The target is a BPSL0067 family protein from Duganella, and the sequence used here may be just one domain of it.

Target sequence: MEYRYKGSLAALENAAPVGDGGSVALVCHYAGAPATAVWRPGPRVLDALRVWPGTAIATFAAPTAGYTPMQGQCAALFLAAGPPDAEGRPSYIVILEQAPQQRIQPRIVRRYTPQQVKGLRLADCDNAEAYYLIR

The starting design is a helical minibinder of 83 residues: SELFEFLLFLALNIYQLFQFLLKKSPGQISDELKRYYKEYLKLAKKMKKAEDNGEEIDEKDIKELEEYSKIIDKRIDEIAEKQ

The predicted pose of the binder on its target:
């Protein structure tokens, strides 16, 4: 089962954060996602055939892991994928996110190789490869 | 239909990318790109109307929509890389 916000995503841009202002609160409030304890990773966003705008997504440290509410992990509403590369995979996605003391805003999240992740010390939230649909 | 759902998905995805770029890089969006986007939306609406009426979707329109999508996606990607 997918969790998806079906209202106006444009109306959410620059809105005040909801709940505690954390990323999880955004998807629970707007997409109706349950408490994080029951989240499981669905399809990887970059591998999914279709991800509808407003779909709740989150980072998972591993395909078999549950969600860990810690620094470097986050949830967001999916907005769009960039054009697919030669292998049919987007090189970036655009998400709608919130953070404490920030308004709800879109962010581009690029795809990185494992070597780039290690070399740049990227968190899962900064890497499009780490995002999955929330199941 | 499965084809219609795919076309709707493409239209929504392009809409979201276009709105993002309008806010982040408005000066990079040429009048020509706006015209391609308008033609893309016109074709998508025509195809939705045909589907709603139980009519067959014209294969020429499908190919034209795919060509517009490709042009729009390439230009959007170029603009996004300049951020």
């Amino acid at each position: 089962m997918e969790y998806r916000y079906k209202g106006s995503l444009a109306a959410l841009e620059n809105a005040a954060p909801v709940g505690d202002g954390g990323s999880v609160a955004l998807v629970c409030h707007y997409a109706g996602a349950p408490a994080t304890a029951v989240w499981r990773p669905g399809p990887r966003v970059l591998d999914a055939l279709r991800v509808w705008p407003g779909t709740a997504i989150a980072t998972f440290a591993a395909p078999t892991a549950g969600y860990t509410p810690m620094q470097g992990q986050c949830a967001a509403l999916f907005l769009a994928a960039g054009p697919p590369d030669a292998e049919g995979r987007p090189s970036y996605i655009v998400i709608l996110e919130q953070a404490p003391q920030q308004r709800i805003q879109p962010r581009i999240v690029r795809r990185y190789t494992p070597q780039q992740v290690k070399g740049l010390r990227l968190a899962d939230c900064d890497n499009a490869e780490a995002y999955y649909l929330i199941r | 239909s499965e084809l219609f759902e795919f076309l709707l998905f493409l239209a929504l995805n392009i809409y979201q990318l276009f709105q993002f770029l309008l806010k982040k890089s408005p000066g990079q969006i040429s009048d020509e790109l706006k015209r391609y986007y308008k033609e893309y939306l016109k074709l998508a609406k025509k195809m939705k109307k045909a589907e709603d009426n139980g009519e067959e979707i014209d294969e020429k329109d499908i190919k034209e929509l795919e060509e517009y999508s490709k042009i729009i996606d390439k230009r959007i990607d170029e603009i996004a890389e300049k951020q």

The site of interest on the target includes a helical patch at L9 and A10, loop residues at E13, L49 to P53, G82 and P83, and strand residues scattered between F78 and R110. All structures and outcomes here come from prediction, and none from measured binding. Each step mutates the working design, meaning the best binder so far, and is judged against it.

## Step 1: D73->F

D73 sits on binder helix 3. Its contacts are unknown, because the starting design cannot be placed reliably on the target. D73->F is predicted to be neutral for binding. The placement stays uncertain with phenylalanine, leaving no contacts to interpret. D73 stays.

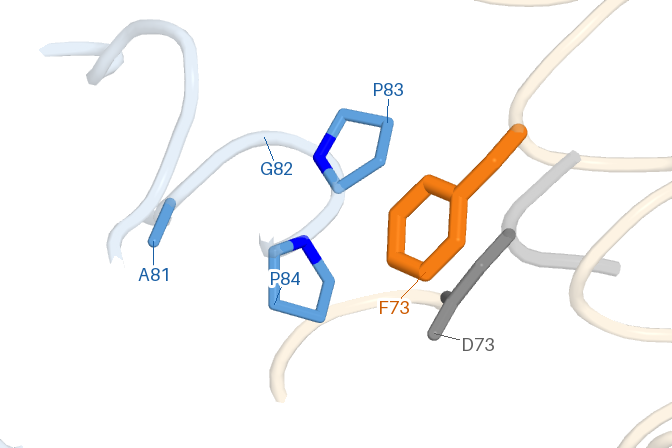
D73->F near target A81, G82, P83 and P84, with the old side chain in gray, the new one in orange and target residues in blue. Dashes in these pictures mark polar contacts in a single prediction; the description keeps to bonds found in a majority of the models.

## Step 2: L10->D

L10 is on binder helix 1, and its contacts are likewise unknown. Against the working design, L10->D is predicted to give a better binder. The aspartate makes no consistent contact with the target, so direct interactions do not explain the gain. L10->D is carried forward.

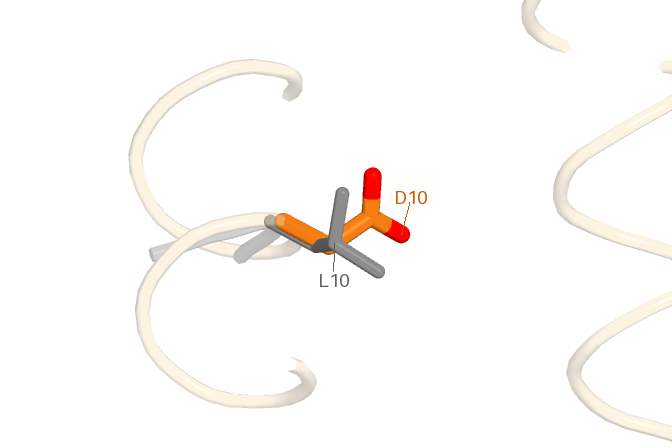
L10->D, with no target residue close enough to be drawn.

## Step 3: A80->V

Binder A80, on helix 3, rests against target Y92 and forms a backbone hydrogen bond to target R110. The short version for A80->V: likely better binding in the model.

Valine keeps both interactions. Binder D77 gains a hydrogen bond to target Y92, while binder L17 loses touch with target G82. The larger nonpolar side chain plausibly fits the tyrosine ring more snugly. A80->V joins the working design.

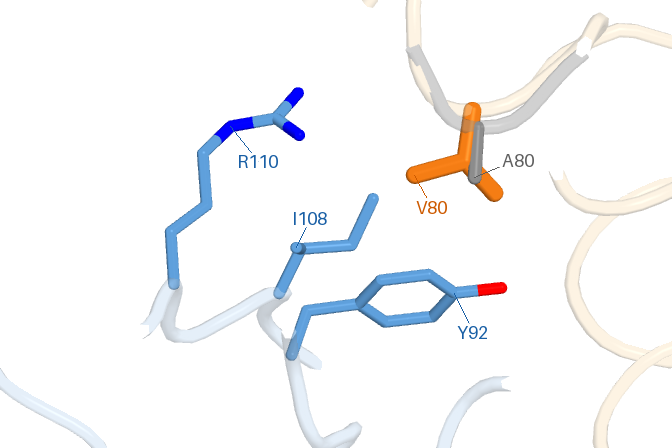
A80->V beside target Y92, I108 and R110.

## Step 4: D77->E

Binder D77, on helix 3, lies against target P83 and hydrogen-bonds to target Y92. Quick pass on D77->E: it seems to hurt predicted binding. Glutamate only grazes the proline, and the hydrogen bond is gone. The charge is unchanged, so the extra length is the probable fault. D77 stays.

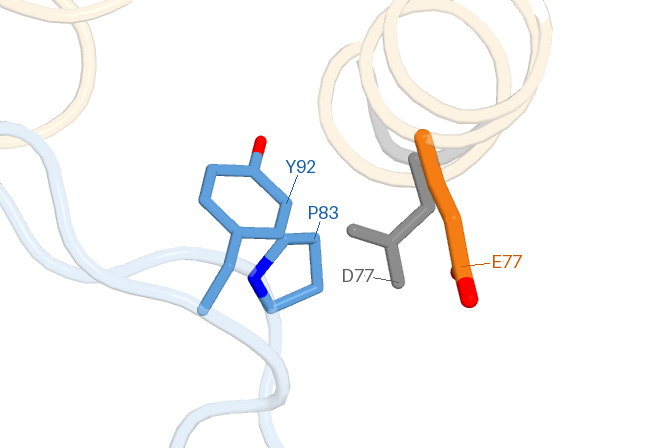
D77->E beside target P83 and Y92.

## Step 5: V80->T

Binder V80 touches target Y92 and holds the backbone hydrogen bond to target R110. If I had to sum up the prediction for V80->T in a word, it'd be worse.

Threonine keeps both and also reaches target I108. Binder N13, L17 and I76 pick up target A81, G82 and P83, respectively. However, binder D77 loses its bond to target Y92, and binder Q83 leaves target I108. Threonine is shaped much like valine, which suggests that a hydroxyl suits this spot less well than a methyl. V80 stays.

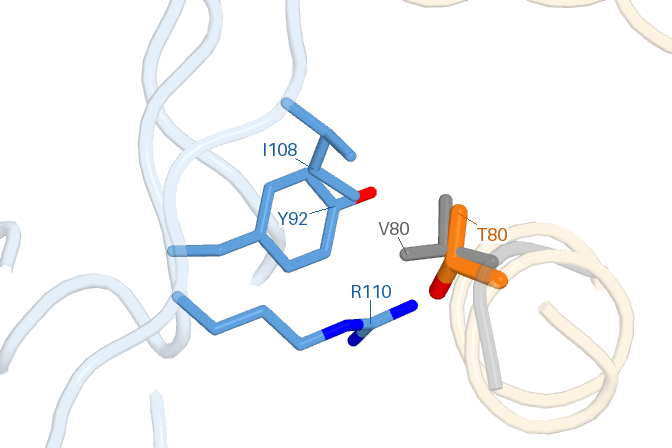
V80->T with target Y92, I108 and R110.

## Step 6: V80->D

The same valine, lying against target Y92, now becomes a charged residue. V80->D is computed to be unfavorable for binding.

Aspartate touches and hydrogen-bonds to target Y92, but the backbone bond to target R110 disappears, as does binder D77's bond to the tyrosine. Contacts also shift along binder helix 1, where Q16 leaves target L79. Together with the threonine result, this points to a preference for a nonpolar side chain. Valine is retained.

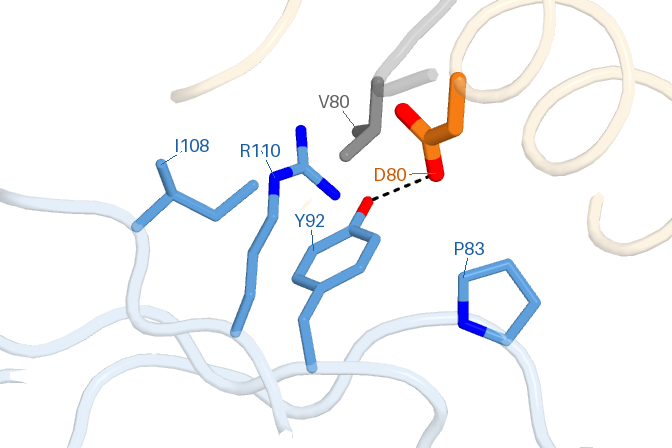
V80->D among target P83, Y92, I108 and R110.

## Step 7: K23->R

Binder K23, on helix 1, forms a salt bridge with target E13. Against the working design, K23->R is predicted to leave binding about the same. Arginine keeps the bridge and also lies against the glutamate. Either positive side chain appears to serve, and K23 stays.

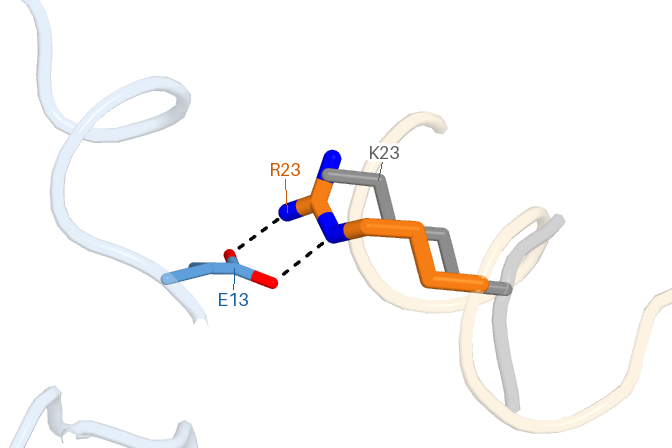
K23->R opposite target E13.

## Step 8: Q19->R

Binder Q19, a helical turn before K23, has no lasting contact with the target. The short version for Q19->R: better binding is expected.

Arginine reaches target A10 and forms a salt bridge with target E13. Its length and charge probably turn an idle position into a useful one. The gain comes even though binder D77 loses its hydrogen bond to target Y92 and binder Q83 parts from target I108. Q19->R is carried forward.

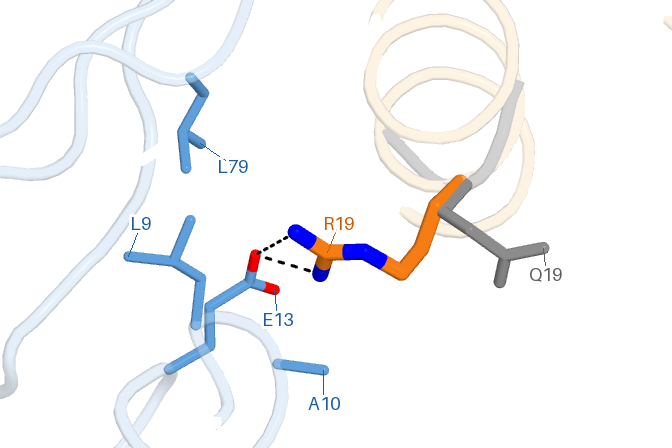
Q19->R near target L9, A10, E13 and L79.

## Step 9: E5->K

Binder E5, early in helix 1, makes a salt bridge with target R50 and leans on target W52. Quick pass on E5->K: it seems binding-neutral in the model. Lysine gives up both interactions and merely brushes the arginine. A charge reversal costing so little suggests that this bridge contributes little. E5 stays.

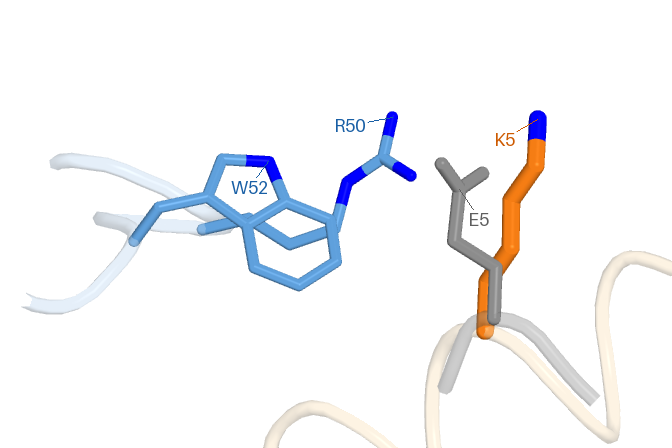
E5->K beside target R50 and W52.

## Step 10: L17->F

Binder L17, on helix 1, sits against target A80 and A81. In a word, the predicted effect of L17->F is neutral.

The ring keeps those contacts and extends to target G82, Y92 and V94. Binder helix 3 also gains contacts, including the hydrogen bond from D77 to target Y92. The contacts do not explain why this broader footprint brings no benefit. L17 stays.

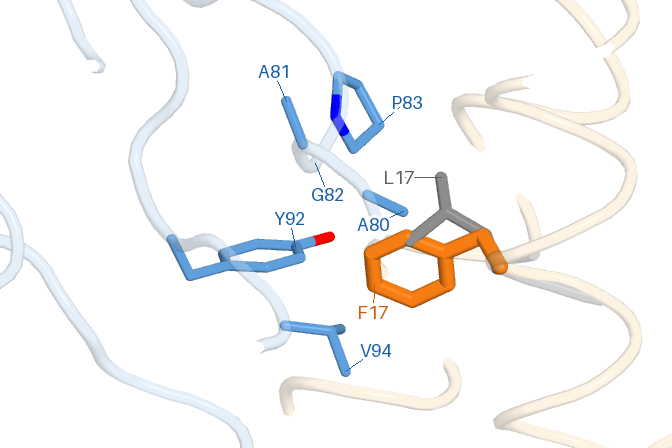
L17->F against target A80 to P83, Y92 and V94.

## Step 11: D77->W

In the current working design, binder D77 touches only target P83. D77->W is predicted to be unfavorable for binding.

Tryptophan covers target P83, S91 and Y92. Binder K23 gains target P106, while binder L17 loses target A81. Since glutamate also fares worse here, the position may suit a short side chain, with larger ones disturbing how the helices sit. D77 is retained.

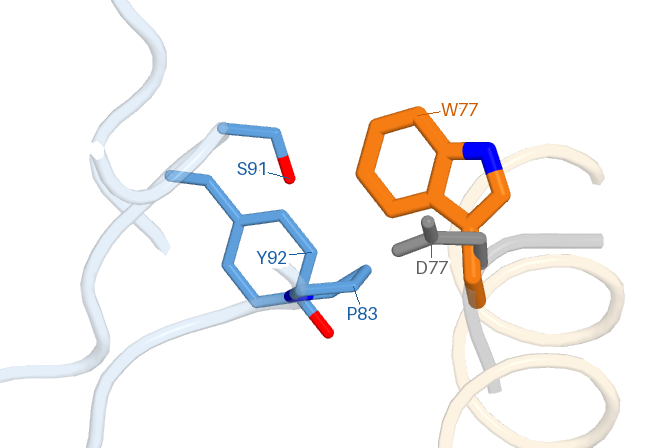
D77->W beside target P83, S91 and Y92.

## Step 12: F20->D

Binder F20, on helix 1, nestles against target V94, P106 and I108. Against the working design, F20->D is predicted to give a far poorer binder.

The variant can no longer be placed on the target with confidence. Those target residues form a hydrophobic patch, where a small charged group would cover little surface and be costly to strip of water. F20 is probably an anchor, and it stays.

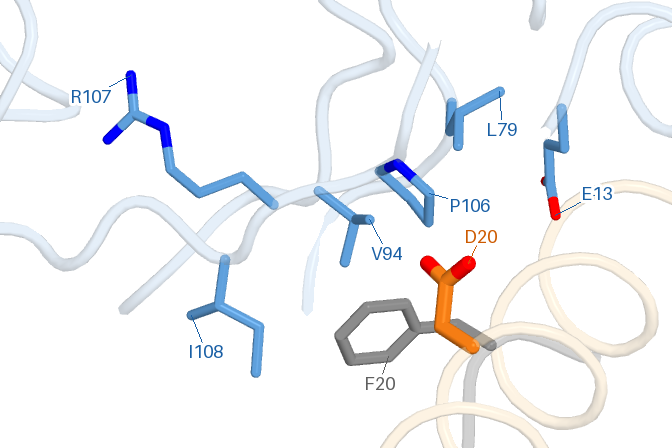
F20->D laid onto the earlier design's pose, near target E13, L79, V94, P106, R107 and I108.

## Step 13: F9->I and D77->E

Binder F9, on helix 1, contacts target R50, V51 and W52, while binder D77 meets target P83. The short version for F9->I with D77->E: likely worse binding, as modelled.

Isoleucine keeps target R50 and W52 but loses V51, and glutamate hardly reaches the proline. Binder F6 gains target L49 and R50, while binder V80 loses its backbone bond to target R110. Step 4 makes D77->E a suspect, but this pairing does not separate the effects. Neither mutation is kept.

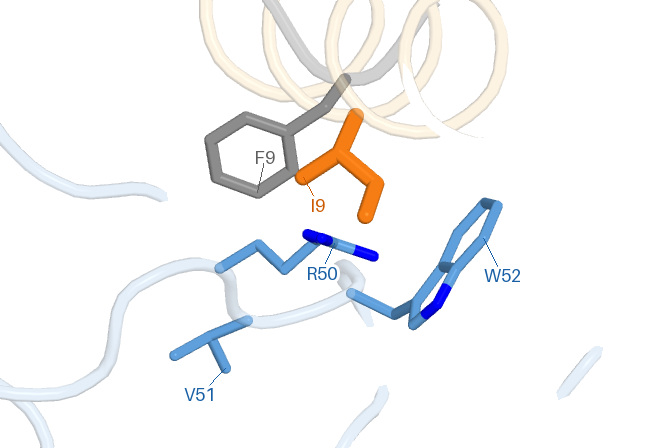
F9->I beside target R50, V51 and W52.

## Step 14: N13->L

Binder N13, on helix 1, touches target A80 and hydrogen-bonds to the backbone of target A81. My one-word summary of the prediction for N13->L is worse.

Leucine contacts target P53, F78 and A80 but cannot make that hydrogen bond. Binder L8 also loses target W52, although binder D77 regains its bond to target Y92. Satisfying the target backbone seems to matter more here than adding hydrophobic contact. N13 stays.

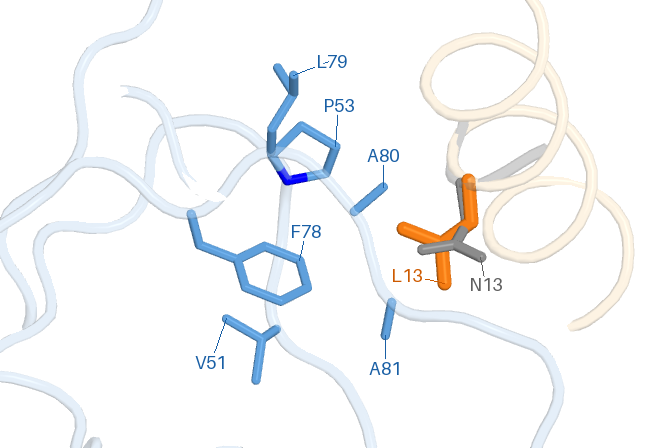
N13->L among target V51, P53 and F78 to A81.

## Step 15: L8->F

Binder L8, on helix 1, rests on target W52. L8->F is computed to be neutral for binding. Phenylalanine meets the same tryptophan and finds no new partner, so the ring apparently offers nothing beyond what leucine provides. L8 stays.

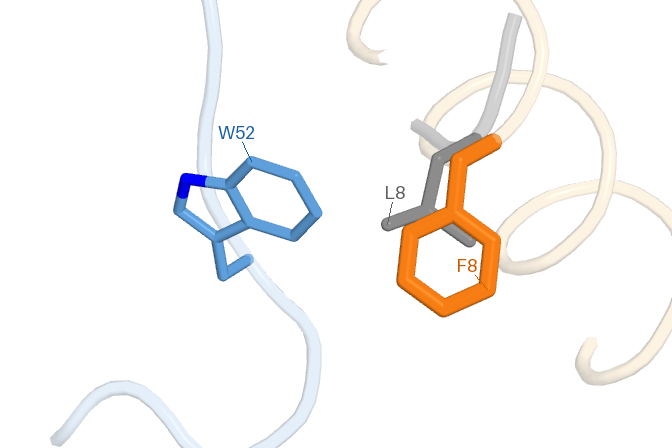
L8->F next to target W52.

## Step 16: F9->D

Binder F9 still lies along target R50, V51 and W52. Against the working design, F9->D is predicted to leave a much poorer binder.

Aspartate touches only target R50 and forms no salt bridge despite the opposite charge. Losing nonpolar contact with this loop, particularly its tryptophan, is the likely cost. The mutation is dropped.

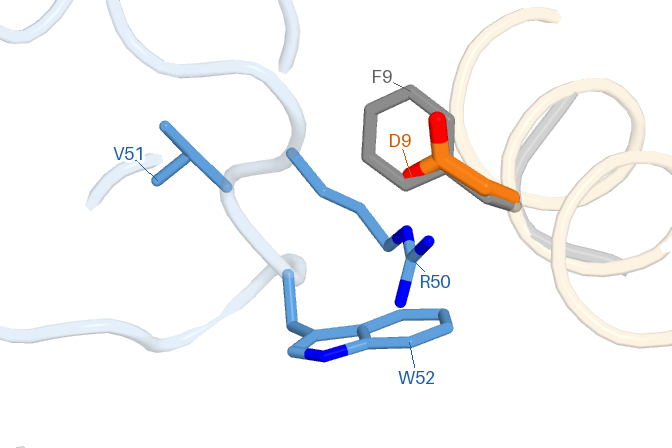
F9->D facing target R50, V51 and W52.

## Step 17: F9->I and L12->A

Binder F9 contacts target R50 to W52, and binder L12, a turn further along, contacts target W52 and P53. The short version for F9->I with L12->A: likely better binding, by prediction.

The isoleucine holds target R50 and W52, and the alanine still meets target W52 and P53. Binder F6 gains target L49 and R50, and binder D10 now forms a salt bridge with target R50. Binder L17 loses target A81.

Smaller nonpolar side chains may let helix 1 settle better against the loop. Neither mutation is tested alone, so the credit belongs to the pair. Both are carried forward.

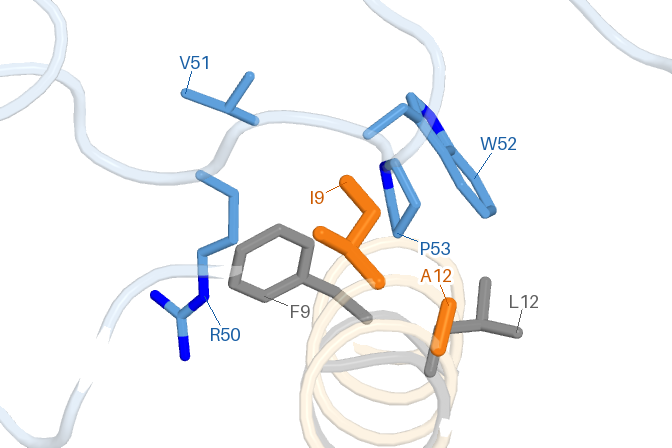
F9->I and L12->A along target R50, V51, W52 and P53.

## Step 18: Q16->E

Binder Q16, on helix 1, lies against target P53 and L79. Quick pass on Q16->E: predicted binding seems unchanged.

Glutamate keeps both contacts and adds target L9. Binder F6, L8 and F20 lose target L49, W52 and I108, respectively. The similar shape probably lets glutamate stand in for glutamine, with the shifts making little net difference. Q16 stays.

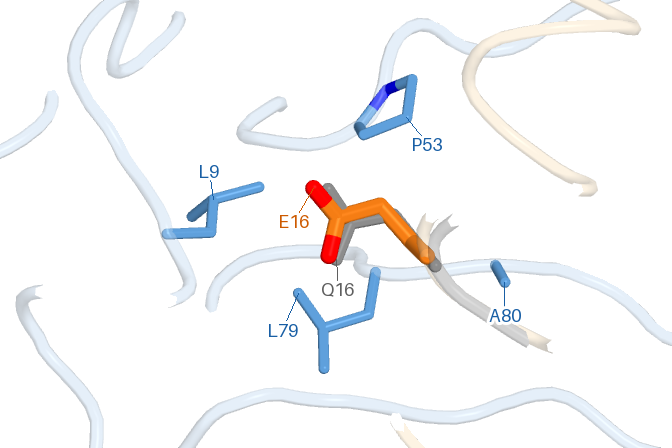
Q16->E near target L9, P53, L79 and A80.

## The final design

The best design overall comes from step 17 and carries F9->I, L10->D, L12->A, Q19->R and A80->V. It is predicted to bind far better than the start, and its interface is modelled with confidence.

Final sequence: SELFEFLLIDAANIYQLFRFLLKKSPGQISDELKRYYKEYLKLAKKMKKAEDNGEEIDEKDIKELEEYSKIIDKRIDEIVEKQ

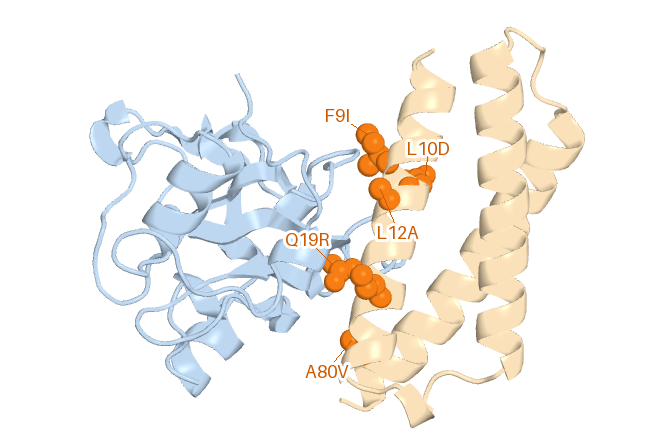
The whole final complex, with the target in pale blue, the binder in pale orange and the side chains that differ from the start as orange spheres.

## What this target wants

The predictions favor an interface carried mainly by binder helix 1. It needs a large hydrophobic side chain such as F20 on target V94, P106 and I108, and nonpolar residues along the target loop from L49 to P53. There, binder I9 and A12 together do better than the bulkier original pair, with F6 and L8 alongside.

The favored polar residues have specific partners. Binder N13 hydrogen-bonds to the backbone of target A81, binder D10 pairs with target R50, and positive side chains at binder positions 19 and 23 pair with target E13.

On binder helix 3, the predictions favor the short D77 beside target P83, and V80 against target Y92 with its backbone bonded to target R110.

They argue against aspartate at binder positions 9 and 20, polar replacements at 80, larger residues at 77 and leucine at 13. Extra bulk at binder positions 8 and 17 brings no predicted gain, even where it touches more of the target.